Testing swaps in an antibody Fv against a DUF4250 domain protein

The target is a DUF4250 domain-containing protein from bacteria: MAFENLSKMDPYILLSMVNMKLRDFDDHDLDSFCATYEINREELEKKLKDAGFEYDPETNQFKYNSL

The starting binder is an antibody Fv, a heavy chain (H:) paired with a light chain (L:): VH: EVQLQESGPSLVKPSQTLSLTCSVTGDSSTLVLWNWIRKFPGNKLEYMGYIASSGHKYYNPSLESRISITRDTSKNQYYLQLNSVTTEDTATYFCARIELDDNYMYWGQGTTLTVSS VL: QAVVTQESALTTSPGETVTLTCRSSTGAVTDGYFANWVQEKPDHLFTGLIGGTSYRVPGVPARFSGSLIGDKAALTITGAQTEDEAIYFCALSYYRTYVFGGGTKLTVL

Computed backbone of the complex, before any changes:
């Protein structure tokens, strides 16, 4: 699995992979995405939030926290 | 469009510190990694490390004791410093821009550095 | 340390389809390796072709495509042209770093 070890992944590489996969994913829904790729949604969101990114359901992408 | 240009000395003596600059023009994106890659004689490429727009850095473990990557955002410049060089550091050095949205890699033109007495 | 392996050399002819491969010593190459393909032409002219396994860089000719074939990442040139004669490197991401292959020298005769 591409996401087998979230804790070891560089957060910017993880962001790139997740956003590219979300863009190609038929269901624009993070829960469905995480279920399909066997990802713990809370762990993913926390890791990306610690790097400054939050999920935006309108675009189905993680984005910089808007300021 | 975005252009990257490496600059620095072409010759450095063993035990000295190599210092290179990547000058960037036309950049408008903040979701990028700024990378250094070198090509040795014989077609071997080595990924050296990056600095992100946030200032987050990553260094290849093989270089971690000797490498520093920094930036000056006001000049749109990115810097590579490699300490205690030997003749094995003779290579062509590239800066490269990785866009995080698509994983596209854009390369500078490279600068050749020779380490020799 | 992970090793990335490519064919050392391939020969093709104009108009033919050729496939270059990229293998990881750690196992089958999946999308998570973020396979990246770059072309080197004389005087150290490096051009990114493919990112994220299959995403063609804007401006790169449509004859270049990236994919996974079996256990390997692949770069396919459909209808090779004489100007495609170059060295092609792949890079695979291993968590926090990229490892480059040794490059494939493509000859177009």
């Amino acid at each position: 699995m591409a996401f087998e070890n979230l804790s070891k992944m560089d957060p910017y590489i993880l962001l790139s992979m997740v956003n590219m996969k979300l863009r190609d994913f038929d269901d624009h829904d993070l829960d469905s995405f995480c279920a399909t790729y066997e990802i713990n949604r809370e762990e993913l969101e926390k890791k990306l939030k610690d790097a400054g990114f939050e999920y935006d359901p309108e675009t189905n992408q993680f984005k910089y926290n808007s300021l | 469009e975005v252009q990257l240009q490496e600059s620095g000395p072409s010759l450095v003596k063993p035990s000295q510190t190599l210092s290179l600059t990547c000058s960037v023009t036309g950049d408008s994106s903040t979701l990028v990694l700024w990378n250094w890659i070198r090509k040795f004689p014989g077609n071997k490429l080595e990924y050296m490390g990056y600095i992100a727009s946030s200032g987050h850095k990553y260094y290849n473990p093989s270089l971690e004791s000797r490498i520093s990557i920094t930036r000056d955002t006001s000049k749109n410049q990115y810097y590579l410093q490699l300490n205690s060089v030997t003749t094995e550091d003779t290579a062509t050095y590239f800066c490269a821009r990785i866009e995080l949205d698509d994983n596209y890699m854009y390369w500078g033109q490279g600068t050749t550095l020779t380490v020799s007495s | 340390q992970a090793v990335v392996t490519q064919e050392s050399a391939l020969t093709t002819s104009p108009g033919e389809t050729v496939t270059l491969t990229c293998r990881s010593s750690t196992g089958a190459v999946t999308d998570g390796y973020f396979a990246n393909w770059v072309q080197e032409k004389p005087d150290h002219l490096f051009t990114g072709l493919i990112g994220g396994t299959s995403y063609r860089v804007p401006g790169v000719p449509a004859r270049f495509s990236g994919s996974l074939i079996g256990d390997k990442a692949a770069l396919t040139i459909t209808g090779a042209q004489t100007e495609d004669e170059a060295i092609y490197f792949c890079a695979l991401s291993y968590y926090r770093t990229y490892v480059f292959g040794g490059g494939t020298k493509l000859t177009v005769l």

The starting Fv sits on a mostly helical face of the target. Its heavy chain covers Y12, with D10, S16 and F53 nearby, while its light chain reaches K8, M17, M20, K21 and D24. The site therefore mixes greasy and aromatic surface with charged residues of both signs. Binder residues carry a chain prefix, and numbers run sequentially along each chain rather than following an antibody numbering scheme.

Everything here is computed, not measured: the structures are models, and each effect on binding is a call based on how a structure prediction model scored the interface. Whether any of these designs really binds is unknown. Each variant is compared with the template, the best design so far, which at first is the starting Fv.

1. Problem: H:L33 sits in CDR-H1. Can this position take a larger, aromatic side chain, H:L33F? Solution: Predicted binding is reduced, and the template stays. Leucine packs against target Y12, whereas the model cannot place the phenylalanine with confidence. The bulkier ring may simply be too large for the space leucine fills.

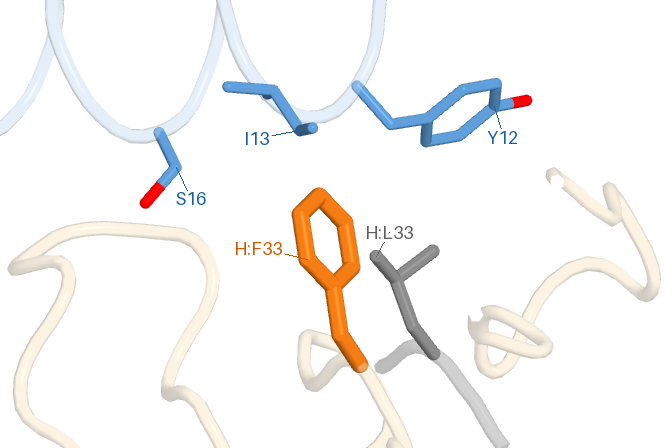
Close-up of H:L33F (old side chain gray, new one orange, target residues blue), with target Y12, I13 and S16. Only one of the repeated predictions is pictured each time, with dashes for its possible hydrogen bonds; only those that persist from model to model count as bonds in the text.

2. Problem: H:L100 lies in CDR-H3. What does trading its aliphatic side chain for a tyrosine do, H:L100Y? Solution: Predicted binding is essentially unchanged, so the template is kept. Leucine packs on target Y12 and S16, and its backbone hydrogen-bonds to S16. Tyrosine gives these up and packs on L15 instead, while H:Y104 and L:Y55 pick up contacts around M20, K21 and D24. These gains may offset the losses.

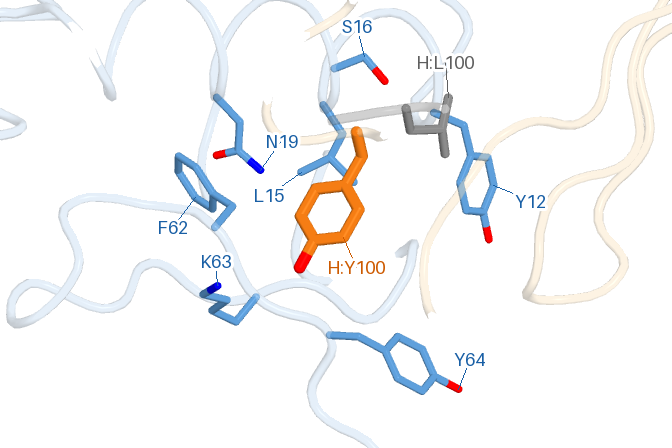
Close-up of H:L100Y with target Y12, L15 and S16 among the residues drawn.

3. Problem: What if the same CDR-H3 swap is joined by a valine in CDR-L1, in place of a glycine, H:L100Y/L:G32V? Solution: This variant comes out behind in the prediction, and the template stands. L:G32 only grazes target A2 and M17, and neither new side chain settles into a confident position. Since H:L100Y alone made little difference, the valine is the likelier culprit, though it was not tested by itself.

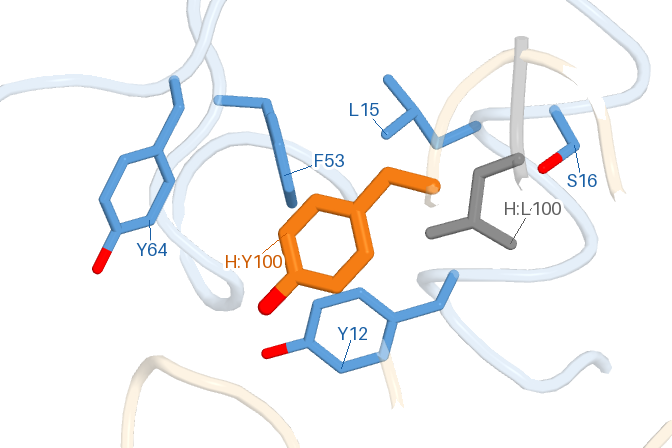
Close-up of H:L100Y, from the variant that also carries L:G32V, with target Y12, L15 and S16 among the residues drawn.

4. Problem: H:N103, also in CDR-H3, has a mid-sized polar side chain. Is a smaller polar one enough, H:N103S? Solution: The swap is predicted to be damaging, and the template does not change. Asparagine packs on target M20; serine has no confidently modelled contact there. Its shorter side chain probably offers too little surface to cover the methionine.

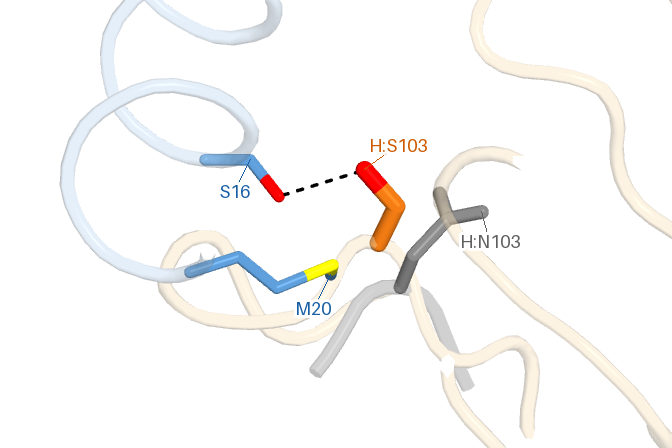
Close-up of H:N103S with target S16 and M20.

5. Problem: Two tyrosines change together, one in CDR-H2 and one in CDR-L3, H:Y50S/L:Y98N. How much do those rings matter? Solution: Predicted binding is reduced, so neither swap is carried forward. H:Y50 both packs on and hydrogen-bonds to target D10, while L:Y98 merely grazes I13. Neither replacement is placed with confidence. Losing the larger H:Y50 contact is a plausible cause, but this pair cannot separate the two effects.

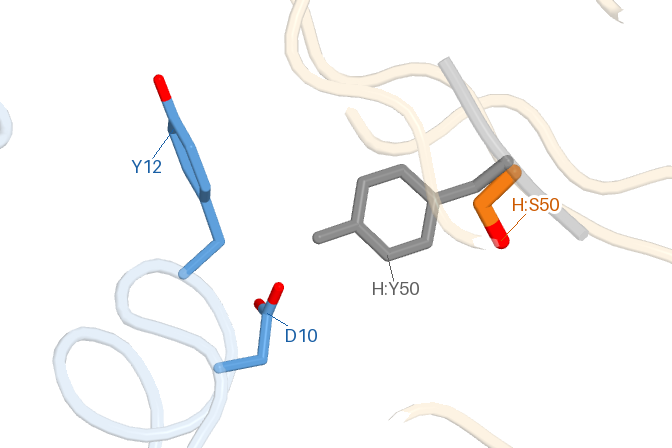
Close-up of H:Y50S, the variant laid onto the earlier design's pose, with target D10 and Y12.

6. Problem: Back at L:G32 in CDR-L1, what does a charged, polar side chain do where glycine has none, L:G32D? Solution: Predicted binding is improved, and this variant becomes the template. Glycine has only slight contact with target A2 and M17. The aspartate side chain packs on A2 and hydrogen-bonds to its backbone, which a glycine cannot do and a nonpolar valine could not either. That new bond probably outweighs the loss of H:N103's packing on M20.

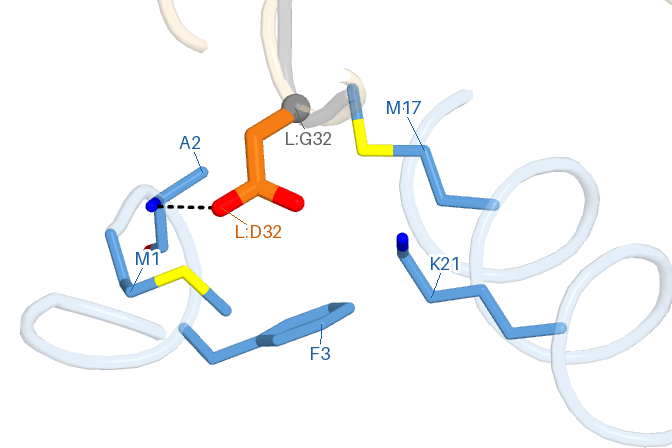
Close-up of L:G32D with target M1, A2, F3, M17 and K21.

7. Problem: One swap adds a methyl group in CDR-H2 while another removes a long, charged side chain from CDR-L3, H:S54T/L:R96G. Where does the balance fall? Solution: Predicted binding is about the same, and the template is retained. Threonine keeps serine's hydrogen bond to target Y12 and adds packing on Y12 and Y64. Glycine gives up arginine's hydrogen bonds to the backbone of S7 and K8 and most of its packing, but also removes a like charge near K47. A gain and a loss may be cancelling out.

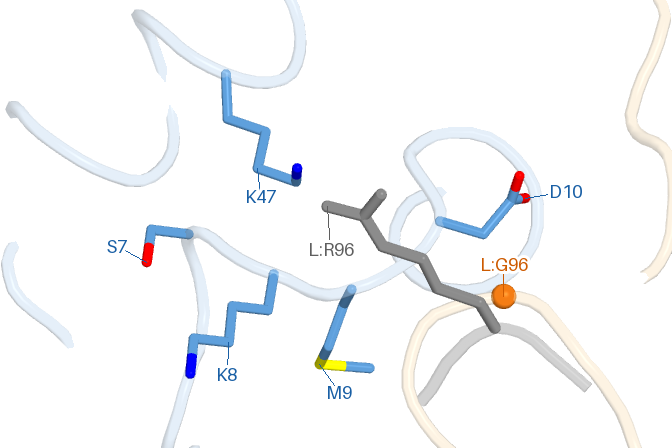
Close-up of L:R96G, from the variant that also carries H:S54T, with target S7, K8, M9, D10 and K47.

8. Problem: What happens when CDR-H2 gains a large ring and CDR-L3 exchanges one for a positive charge, H:A52Y/L:Y95K? Solution: Predicted binding drops sharply, and the template holds. H:Y52 still packs on target Y12, but L:K95 only skims K8, where tyrosine packed on N5, K8 and M9. The whole pose shifts, and H:D102 loses its salt bridge with R23. Lysine beside the target's own K8 is an unfavorable pairing of like charges, though the share of each swap is unresolved.

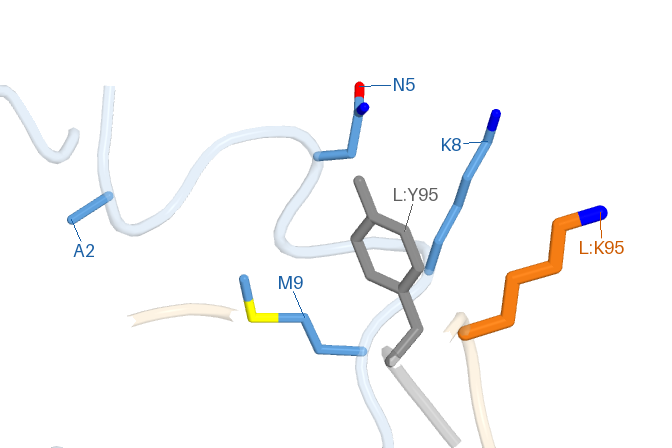
Close-up of L:Y95K, from the variant that also carries H:A52Y, with target A2, N5, K8 and M9.

9. Problem: Taken alone, can L:Y95 in CDR-L3 shrink to a small, uncharged residue, L:Y95S? Solution: The variant is predicted to bind less well, leaving the template in place. The backbone hydrogen bond with target D10 survives, but the packing on N5, K8 and M9 is gone. The tyrosine ring itself therefore seems to matter, not just the path of the loop.

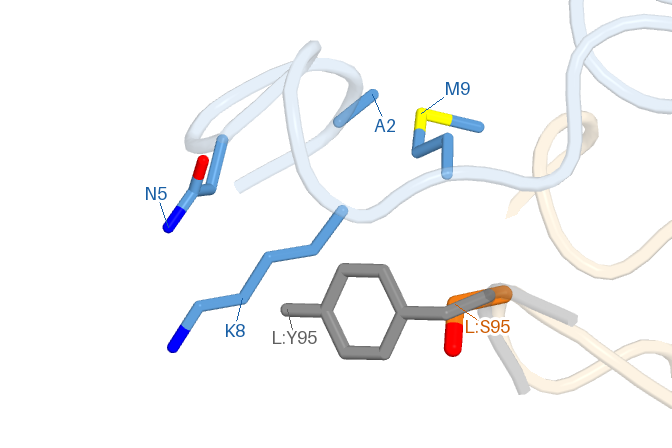
Close-up of L:Y95S with target A2, N5, K8 and M9.

10. Problem: What does the extra methyl group in CDR-H2 do without any change in the light chain, H:S54T? Solution: It comes out ahead in the prediction and becomes the new template, alongside L:D32. The hydrogen bond to target Y12 is kept, and threonine also packs on Y12 and Y64. The added nonpolar surface probably helps against these two rings, even though L:Y95 loses some contact with M9 and D10. The result also suggests that L:R96G was a cost in the earlier pair.

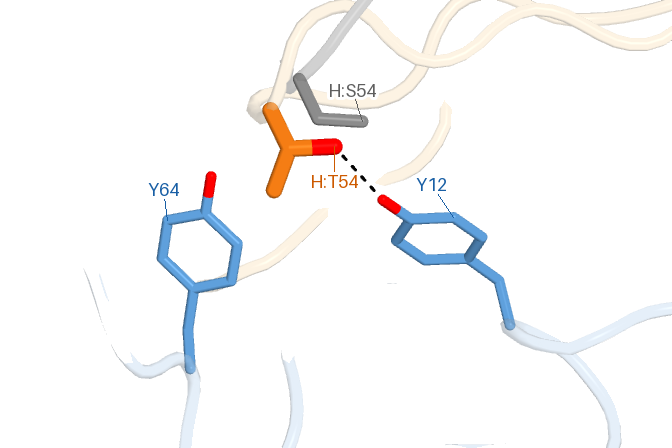
Close-up of H:S54T with target Y12 and Y64.

11. Problem: H:A52 is a small CDR-H2 residue. Is there room for a branched one, H:A52V? Solution: Predicted binding is reduced, and the template remains. Valine still packs on target Y12, as alanine does, but neighboring H:T54 loses its own packing there. The extra bulk may be crowding that neighbor.

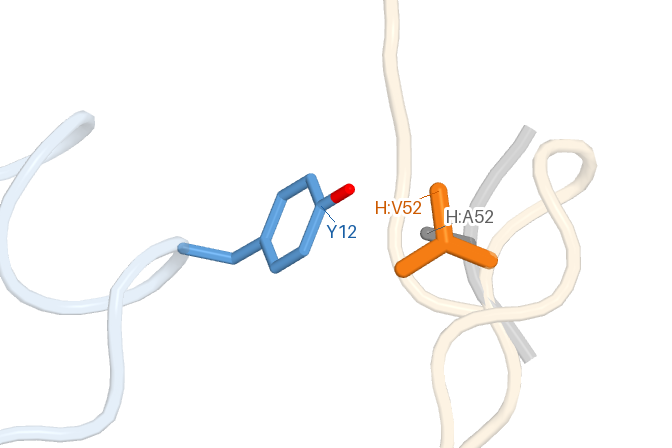
Close-up of H:A52V with target Y12.

12. Problem: Does L:Y98 in CDR-L3 need its aromatic ring, L:Y98S? Solution: The swap is predicted to be tolerated, with no real change, so the template is not replaced. Tyrosine packs on target I13 and serine has no steady contact. Meanwhile L:D32 and L:Y95 gain hydrogen bonds to F3 and N5, while L:D31 trades its salt bridge with K21 for a backbone hydrogen bond. The ring appears to add little here.

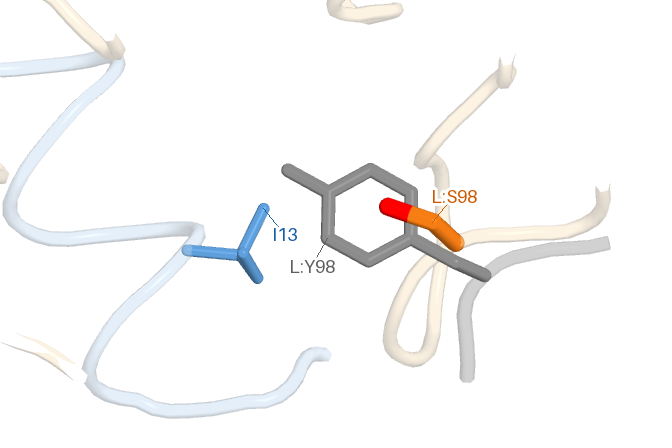
Close-up of L:Y98S with target I13.

13. Problem: One swap trims a nonpolar side chain in CDR-H1, and the other removes a negative charge in CDR-H3, H:L31V/H:D101N. Are such modest changes harmless? Solution: They are predicted to be highly damaging, and the template stays put. Yet H:V31 still packs on target F53, and the backbone of H:N101 still hydrogen-bonds to R23. In the light chain, the salt bridge to K21 passes from L:D31 to L:D32. The contacts do not account for so large a drop, nor do they show which swap causes it.

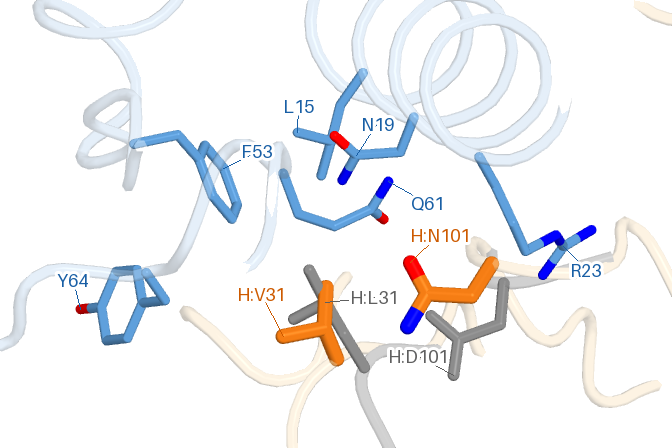
Close-up of H:L31V and H:D101N with target R23, F53 and Y64 among the residues drawn.

14. Problem: L:Y55 belongs to CDR-L2. What remains if its side chain is cut back to a methyl group, L:Y55A? Solution: Predicted binding is reduced, and the template is unchanged. Tyrosine packs on target M20 and hydrogen-bonds to D24. Alanine scarcely reaches M20 and has no side-chain polar group to bond with D24, which offers a simple explanation.

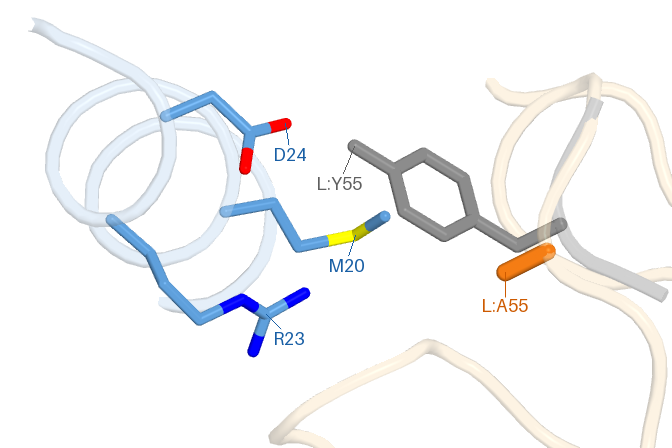
Close-up of L:Y55A with target M20, R23 and D24.

15. Problem: Leucine and isoleucine are the same size but branch differently. Does that matter in CDR-H3, H:L100I? Solution: Predicted binding falls steeply, so the leucine stays in the template. Isoleucine keeps the packing on target Y12 and S16 and the backbone hydrogen bond to S16, and even adds contact with L15. Nothing in the listed contacts explains the penalty.

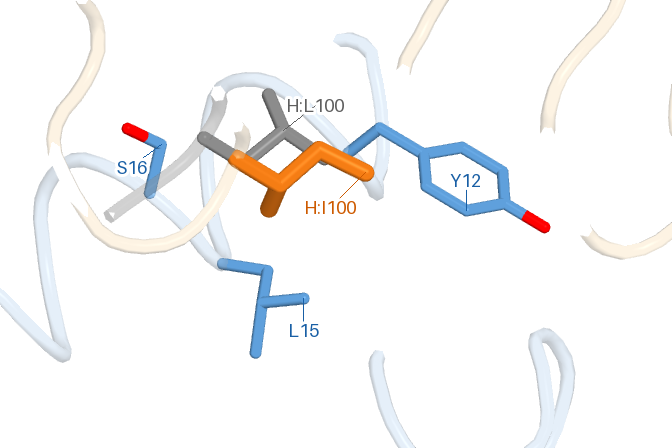
Close-up of H:L100I with target Y12, L15 and S16.

16. Problem: Two CDR-H1 positions change together, one from polar to greasy and the other from greasy to charged, H:S29I/H:V32D. What do they do? Solution: The pair is predicted to be advantageous, and both swaps enter the template. Neither residue has a steady target contact before or after, so any benefit must be indirect. Nearby, H:L31 gains packing on target Y12 and Y64, and H:H56 gains a hydrogen bond to D10. The loop may be better supported, but the contacts do not prove it or divide the credit.

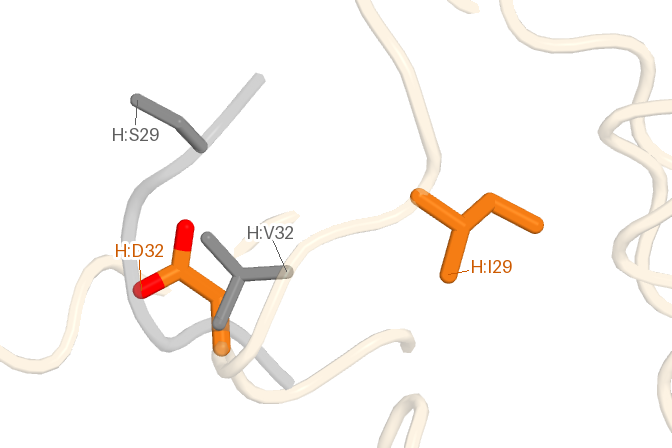
Close-up of H:S29I and H:V32D, the old binder laid onto the new pose, with no target residue close enough to be drawn.

This last template is the best design overall. It carries H:S29I, H:V32D, H:S54T and L:G32D, and its predicted binding is far better than the starting Fv's, though the model is only moderately confident in the interface: VH: EVQLQESGPSLVKPSQTLSLTCSVTGDSITLDLWNWIRKFPGNKLEYMGYIASTGHKYYNPSLESRISITRDTSKNQYYLQLNSVTTEDTATYFCARIELDDNYMYWGQGTTLTVSS VL: QAVVTQESALTTSPGETVTLTCRSSTGAVTDDYFANWVQEKPDHLFTGLIGGTSYRVPGVPARFSGSLIGDKAALTITGAQTEDEAIYFCALSYYRTYVFGGGTKLTVL

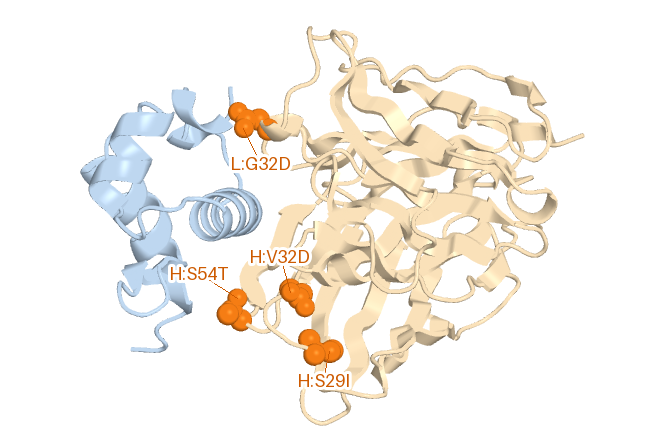
The whole final complex, target pale blue and binder pale orange, with the side chains that differ from the start as orange spheres.

What does this target want from a binder? The predictions favor a heavy chain that surrounds Y12 with fitted, mostly modest side chains: leucine at H:33, alanine at H:52 and threonine at H:54. Phenylalanine at H:33 and valine at H:52 both fall behind. At H:100, leucine is the safe choice: tyrosine is tolerated alone, but isoleucine is heavily penalized for reasons the contacts do not show. Asparagine at H:103 is favored over serine for covering M20.

On the light chain, the predictions favor aspartate at L:32, where its side chain can bond to the target's backbone near A2, and tyrosines at L:55 and L:95, which supply broad packing. Cutting either tyrosine down is unfavorable, whereas L:98 can lose its ring at little cost.

Some lessons are less certain, because the swaps came in pairs. Keeping H:Y50 against D10 and L:R96 near K8 looks sensible, as does leaving H:L31 and H:D101 alone. The H:S29I/H:V32D pair is best treated as a unit. Charge deserves care too: K8, K21 and R23 suit acidic or neutral partners, and the model gives H:D102 a salt bridge with R23, so adding positive charge beside them is a risk to avoid.